Q: The target is DNA-directed RNA polymerase subunit omega from Sulfurovum sp.: MRTEQLTAKAMEKVNFDKYLLANAVGKRAEKIANGAEVLLDYDTSGMKYTDIALREIAEGKITVSLEG

The starting antibody Fv, numbered sequentially along its heavy (H:) and light (L:) chains, is: VH: EVQLVESGGGLVQPGGSLRLSCAASGFTFRNRQMNWVRQAPGKGLEWVGQINDKRNNYTTHYAESVKGRFTISRDDSKNSLYLQMNSLKTEDTAVYYCARLDHDRYSLDYWGQGTTVTVSS VL: DIVMTQTPLSLSVTPGQPASISCKSSQSLEDLIGISRLNWVLQKPGQSPQRLIYEASGRDSGVPDRFSGSGSGTDFTLKISRVEAEDVGVYYCMQSYELITFGQGTKLEIK

Computed backbone of the complex, before any changes:
């Protein structure tokens, strides 16, 4: 899946609120940096933690609350 | 609490070598990208380079001004970041800071107190 | 390399007056989500640098609300609505989109 398609899919999960998406990506990336397990089934070596988090959201591995 | 403490600065002659250390505590060091930033006397901040964590194969990047002369390394078992400086020039005279990447904001959130390197004949 | 250009390089401000610092990047700092990876860093006299602003407009913890950042893409501004004596120091913009580069710094002095 191309990067543009992944971003578009992640944006759908947050009702196209880019600030909510950015916050969710950032907080998840920080959790991974603090030792949380990566939830993707494939090799993520060389990926930035924010790229990993974006993919987790786009693929439905992480649910983002829309209640704010 | 997050702490970064640089050490190893001193006086060195041009062409010499020096190794700086940064001791980290209060966070999971092994999962953090780490950076070196320097400041020449009376001058602005200059990024020196970075080292990624194990997940990112410890890859390093350097400012052009130091490429080939400086090497960044880390020892995750000692929570320590290093800067090996070789072939030093007078323009390398600066306070050297280590700084931690904030993976949330993709920014530098914590800085050490700095250690002073003086390259002078 | 992304070049960061600050203006002015020096400000002398009467306490209580506003201050404004401009930062321009040689290319867009917007990431794939559309967030500008532009930061403002303050170095007070005799101190280590400290983050003020992230993502162009987000205030770091403990930063007073008289500091505000704005802009996107290539053009960014830091404003101080009412300068206080404790605001003295050098202000740097810093991009974190592709590696890290700093602007030249803007020295803020009290008149």
């Amino acid at each position: 899946m191309r990067t543009e398609q992944l971003t578009a899919k992640a944006m759908e999960k947050v009702n196209f609120d880019k600030y909510l998406l950015a916050n969710a990506v950032g907080k998840r990336a920080e959790k991974i940096a603090n030792g949380a397990e990566v939830l993707l089934d494939y090799d993520t070596s060389g990926m930035k933690y924010t790229d990993i988090a974006l993919r987790e959201i786009a693929e439905g591995k992480i649910t983002v609350s829309l209640e704010g | 609490e997050v702490q970064l403490v640089e050490s190893g600065g001193g006086l060195v002659q041009p062409g010499g070598s020096l190794r700086l250390s940064c001791a980290a505590s209060g966070f999971t060091f092994r999962n953090r990208q780490m950076n070196w930033v320097r400041q020449a006397p009376g001058k602005g901040l200059e990024w020196v380079g970075q080292i990624n964590d194990k997940r990112n194969n410890y890859t390093t990047h350097y400012a052009e001004s130091v490429k080939g002369r400086f090497t960044i390394s880390r020892d995750d078992s000692k929570n320590s970041l290093y800067l090996q400086m070789n072939s030093l020039k007078t323009e390398d005279t600066a306070v050297y800071y280590c700084a931690r990447l904030d993976h949330d904001r993709y920014s530098l959130d914590y800085w050490g107190q700095g250690t002073t390197v003086t390259v002078s004949s | 390399d992304i070049v960061m250009t600050q203006t002015p390089l020096s400000l002398s401000v009467t306490p209580g007056q506003p201050a404004s610092i401009s930062c321009k990047s040689s290319q867009s700092l917007e990431d794939l989500i559309g967030i500008s990876r532009l930061n403002w860093v303050l170095q007070k006299p005799g101190q280590s640098p400290q983050r003020l602003i992230y993502e162009a407009s987000g205030r770091d913890s403990g930063v007073p609300d008289r500091f505000s950042g704005s802009g996107s893409g290539t053009d960014f501004t830091l404003k101080i609505s009412r300068v206080e004596a404790e605001d003295v120091g050098v202000y740097y913009c810093m991009q974190s989109y592709e590696l890290i580069t700093f602007g030249q710094g803007t020295k803020l002095e009290i008149k």

A: All structures and binding outcomes here are computational estimates, and none has been measured.

Q: H:R55 in CDR-H2 hydrogen-bonds to target T44 and G46 and rests against Y49 and I52. H:H103 in CDR-H3 contacts target A29, E30, A33 and Y49. Does H:R55Y/H:H103P raise, lower or preserve binding?

A: It lowers predicted binding sharply, leaving no reliable bound arrangement. Proline may distort CDR-H3, but the replacements cannot be judged separately.

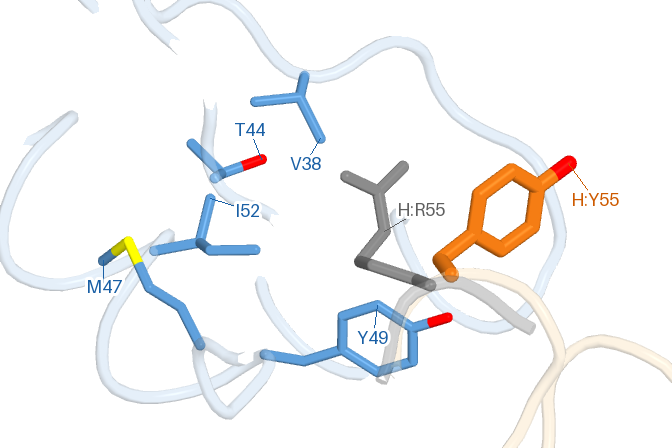
H:R55Y laid onto the earlier pose, with the old side chain gray, the new one orange and target residues, including T44, Y49 and I52, blue. In every panel, a dashed line is a polar contact in that particular model; the discussion ignores those that don't recur across predictions.

Q: H:D53 in CDR-H2 hydrogen-bonds to target Y49, which H:H103 also touches. Is complex formation favoured or disfavoured by H:D53W/H:H103Y?

A: Strongly disfavoured in the prediction, which cannot place the antibody with confidence. Larger rings may crowd Y49, and the aspartate that accepts its hydrogen bond is gone.

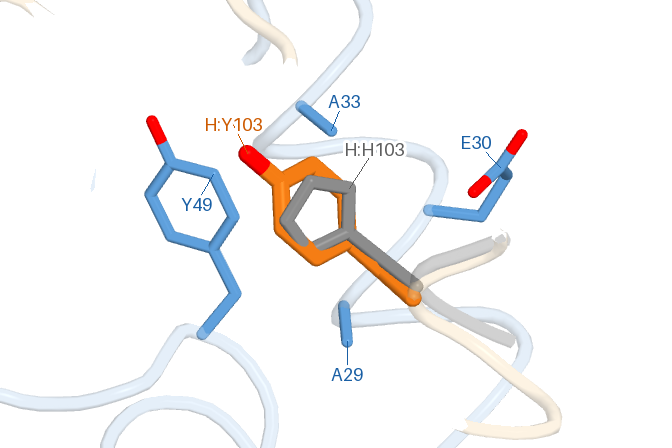
H:H103Y laid onto the earlier pose, beside target A29, E30, A33 and Y49.

Q: H:N31 in CDR-H1 hydrogen-bonds to the target backbone at A33, and H:N56 in CDR-H2 does so at M47. How does H:N31D/H:N56H alter recognition?

A: Predicted recognition worsens greatly, and no dependable complex emerges. Aspartate cannot donate a side-chain hydrogen bond to a backbone carbonyl, though the bulkier histidine could equally be responsible.

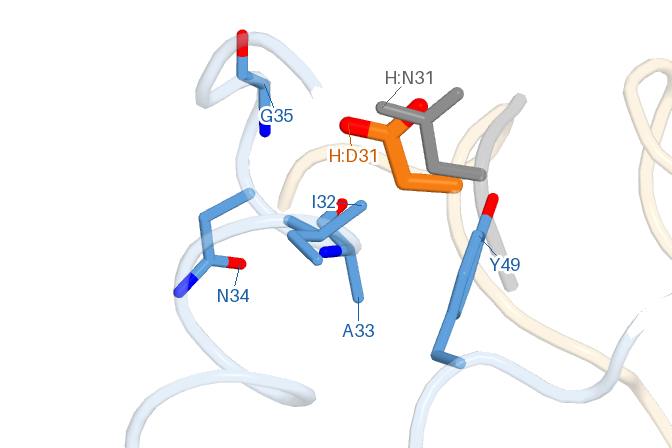
H:N31D laid onto the earlier pose, near target A33, N34 and Y49.

Q: H:D104 in CDR-H3 lies against target G26, K27 and E30, while L:Y97 in CDR-L3 has no lasting contact. Does H:D104E/L:Y97K strengthen or weaken the complex?

A: It strengthens the modelled complex, and both replacements carry forward. H:E104 keeps the same partners and the L:K97 backbone hydrogen-bonds to target K48, while H:H103 leaves A29. The new bond may help, but neither replacement is tested alone.

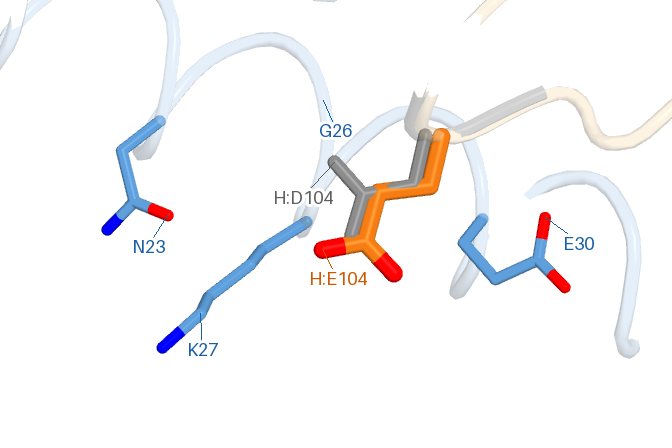
H:D104E beside target G26, K27 and E30.

Q: H:T28 in CDR-H1 only grazes target A33 and N34. What is the prediction for H:T28H?

A: Complex formation is predicted to be about the same, so threonine stays. Histidine rests on N34 and hydrogen-bonds to its backbone, but a bond at the rim may merely replace one with water.

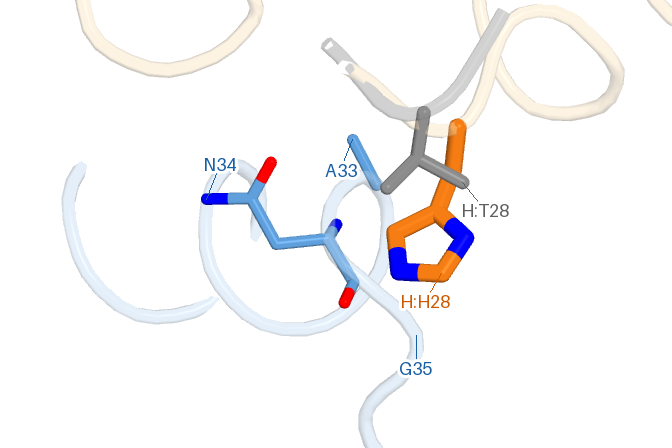
H:T28H beside target A33, N34 and G35.

Q: In the best design so far, H:R55 leans on target Y49. I'm worried H:R55S might wreck binding. Should I be?

A: No, predicted binding hardly moves, though serine is not kept. It skims target S45, G46 and Y49, while the H:N31 backbone gains a hydrogen bond to Y49. The long arginine seems dispensable here.

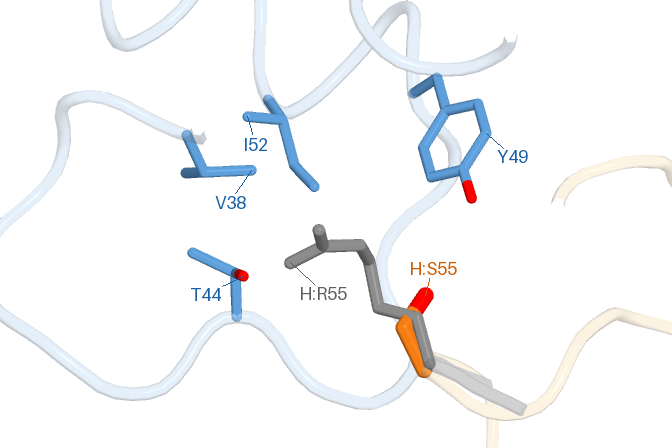
H:R55S with target V38, T44, Y49 and I52.

Q: H:R32 in CDR-H1 forms a salt bridge with target E30 and a hydrogen bond with N34. H:R105 in CDR-H3 brushes target N23. Does H:R32K/H:R105Q raise, lower or preserve binding?

A: It lowers predicted binding. Neither new residue holds a contact, and H:E104 loses its packing against E30. Lysine keeps the charge but may lack arginine's reach and hydrogen-bonding geometry, although H:R105Q could also contribute.

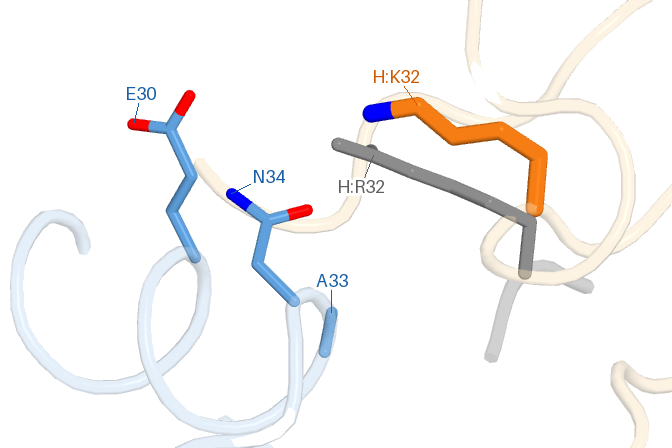
H:R32K with target E30, A33 and N34.

Q: H:R100 in CDR-H3 just reaches target E30, and L:L32 in CDR-L1 sits against target T3. Is complex formation favoured or disfavoured by H:R100T/L:L32W?

A: Heavily disfavoured in the model. Tryptophan may be too large, or the arginine may support its loop, but there is no trustworthy pose to tell which.

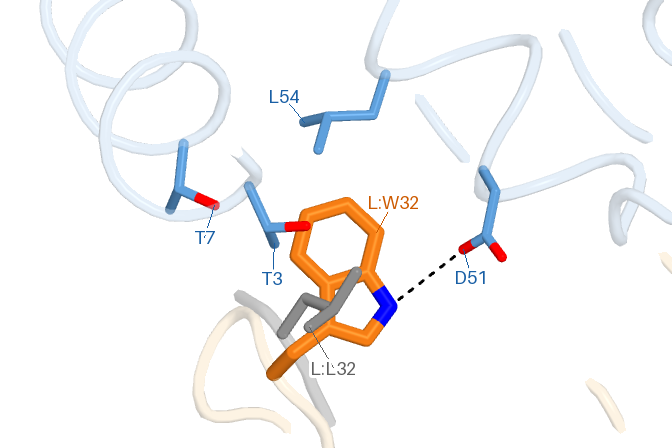
L:L32W with target T3, T7, D51 and L54.

Q: H:N57 in CDR-H2 grazes target S45, and L:I35 in CDR-L1 rests on target Y19 and A22. How does H:N57P/L:I35T alter recognition?

A: Computed recognition is essentially unchanged, and neither replacement is kept. Proline brushes S45 and G46, threonine only skims A22, and L:I33 loses target K18. These contacts probably contribute little.

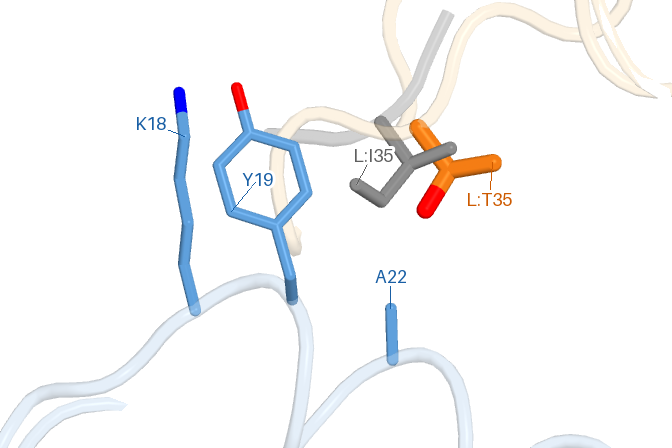
L:I35T with target K18, Y19 and A22.

Q: H:Q33 in CDR-H1 has no consistent target partner. Does H:Q33W strengthen or weaken the complex?

A: It strengthens the predicted complex, giving the best design so far. Tryptophan lies against target M47 and K48, and the H:N31 backbone bonds to Y49. Covering this loop with a broad ring apparently outweighs the hydrogen bonds lost at target A33 and E30.

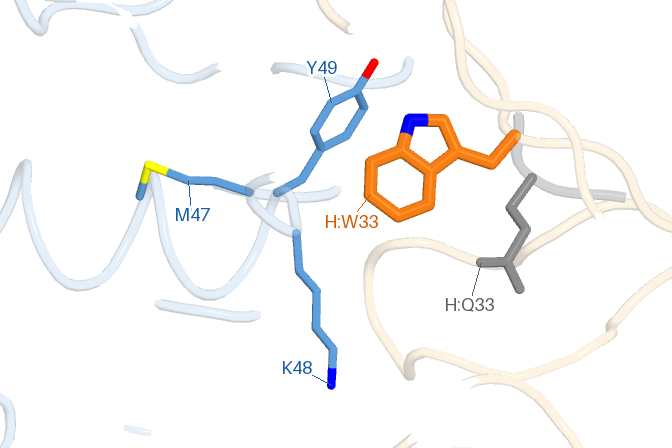
H:Q33W with target M47, K48 and Y49.

Q: H:N31 and H:R32 now both touch target A33, and hydrogen-bond to Y49 and N34 respectively. What is the prediction for H:N31I/H:R32I?

A: Complex formation is predicted to be strongly disfavoured. H:I31 touches A33 and N34, but H:I32 finds no partner, and H:W33 shifts from M47 and K48 to Y49. Losing the arginine is a plausible cause, as in the lysine design, though neither design isolates it.

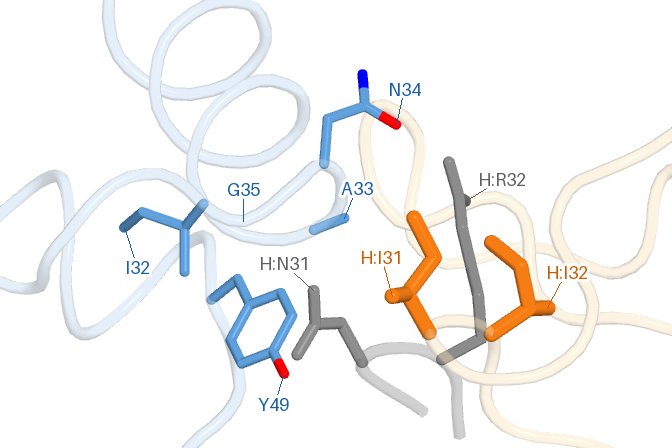
H:N31I/H:R32I with target A33, N34, G35 and Y49.

Q: L:I33 in CDR-L1 nestles among target L21, A22, V25 and L54. Should I worry that L:I33R might wreck binding?

A: Yes, binding is predicted to worsen greatly. Arginine gains a hydrogen bond to target T50 and a salt bridge with D51, but abandons the hydrophobic patch. The polar contacts probably cannot repay that lost burial.

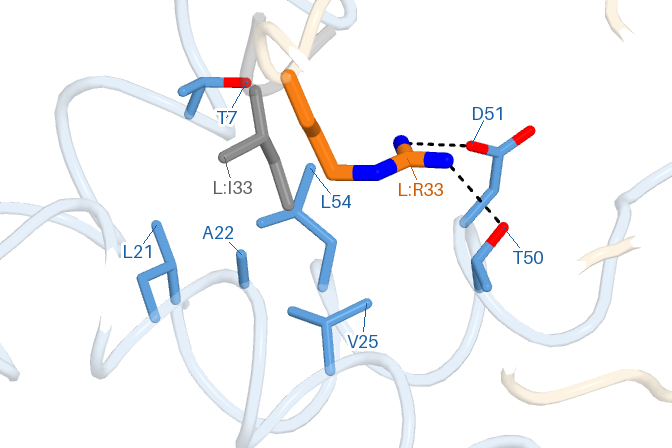
L:I33R with target L21, V25, T50, D51 and L54.

Q: H:R55 currently lies against target V38 and Y49 and hydrogen-bonds to T44. Does H:R55D raise, lower or preserve binding?

A: It lowers predicted binding drastically, with no credible docking. Serine is tolerated in an earlier design, so the negative charge is a likelier cause than the shorter side chain, perhaps through repulsion from target D43 or the binder's own H:D53.

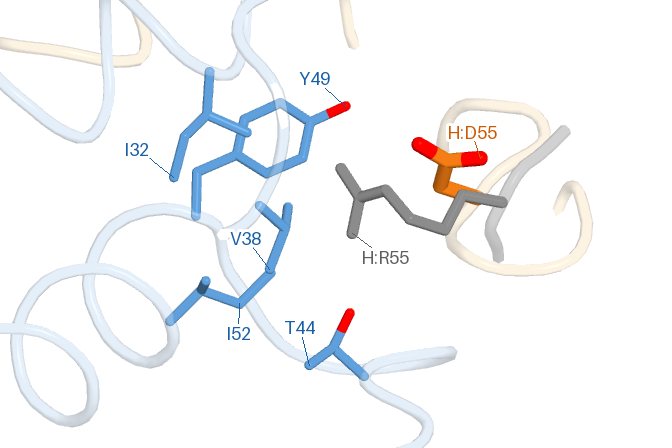
H:R55D with target V38, T44, Y49 and I52.

Q: H:D53 still hydrogen-bonds to target Y49, and H:H103 touches A33 and Y49. Is complex formation favoured or disfavoured by H:D53W/H:H103M?

A: Strongly disfavoured by the computation, which settles on no clear pose. Both designs containing H:D53W fare badly, suggesting that tryptophan does not fit, but both also remove H:H103.

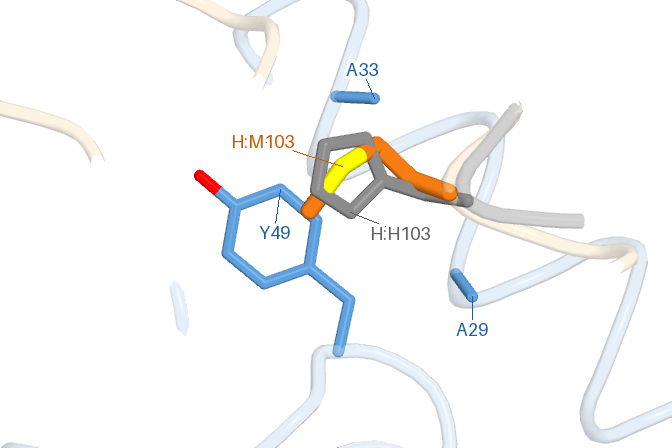
H:H103M laid onto the earlier pose, near target A29, A33 and Y49.

Q: H:N31 touches target A33 and bonds through its backbone to Y49, while the L:K97 backbone bonds to target K48. How does H:N31Y/L:K97D alter recognition?

A: Predicted recognition improves greatly, and both replacements are kept. Those backbone bonds persist, tyrosine spreads over target A33, N34 and G35, and aspartate forms a salt bridge with K48. H:W33 gains packing and a hydrogen bond with Y49, while H:R32 lets go of A33 and N34. Broader packing and complementary charge could both help, but their shares are unknown.

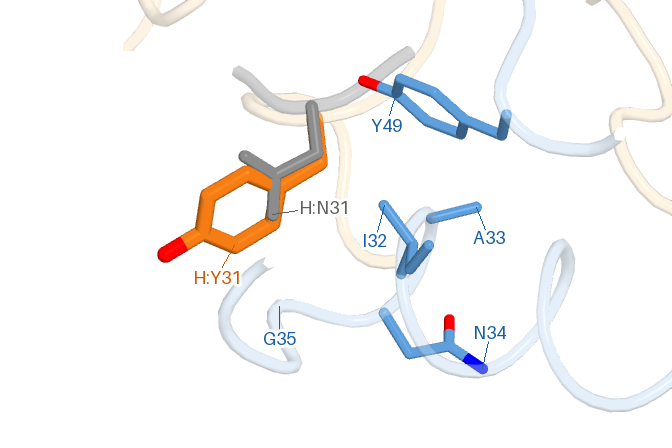
H:N31Y with target A33, N34, G35 and Y49.

Q: Which design ranks best overall?

A: The one carrying H:N31Y/H:Q33W/H:D104E/L:Y97D, which has a confidently modelled interface and is predicted to bind far better than the start: VH: EVQLVESGGGLVQPGGSLRLSCAASGFTFRYRWMNWVRQAPGKGLEWVGQINDKRNNYTTHYAESVKGRFTISRDDSKNSLYLQMNSLKTEDTAVYYCARLDHERYSLDYWGQGTTVTVSS VL: DIVMTQTPLSLSVTPGQPASISCKSSQSLEDLIGISRLNWVLQKPGQSPQRLIYEASGRDSGVPDRFSGSGSGTDFTLKISRVEAEDVGVYYCMQSDELITFGQGTKLEIK

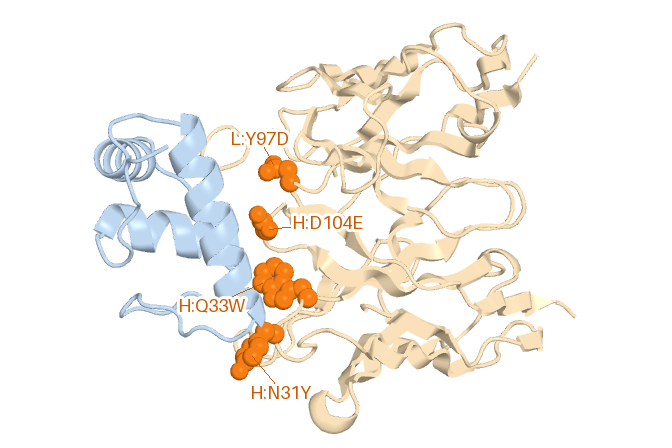
The whole final complex, with the target pale blue, the binder pale orange and side chains that differ from the start as orange spheres.

Q: What does this target want from a binder?

A: The predictions favour aromatic rings in CDR-H1: tryptophan at H:33 against target M47 and Y49, the only gain traced to a single replacement, and tyrosine at H:31 over target A33 to G35. They also favour a hydrophobic side chain at L:33 against target V25 and L54.

On evidence from paired replacements, they favour complementary charges, with H:R32 facing target E30, H:E104 facing K27 and L:D97 facing K48, and keeping H:D53 and H:H103 around Y49. H:28, H:57 and L:35 appear more forgiving.

The predictions argue against aspartate at H:55, arginine at L:33, and a bulky ring at H:53 combined with the loss of H:H103. Even a new salt bridge looks a poor trade when it uncovers the target's hydrophobic patch.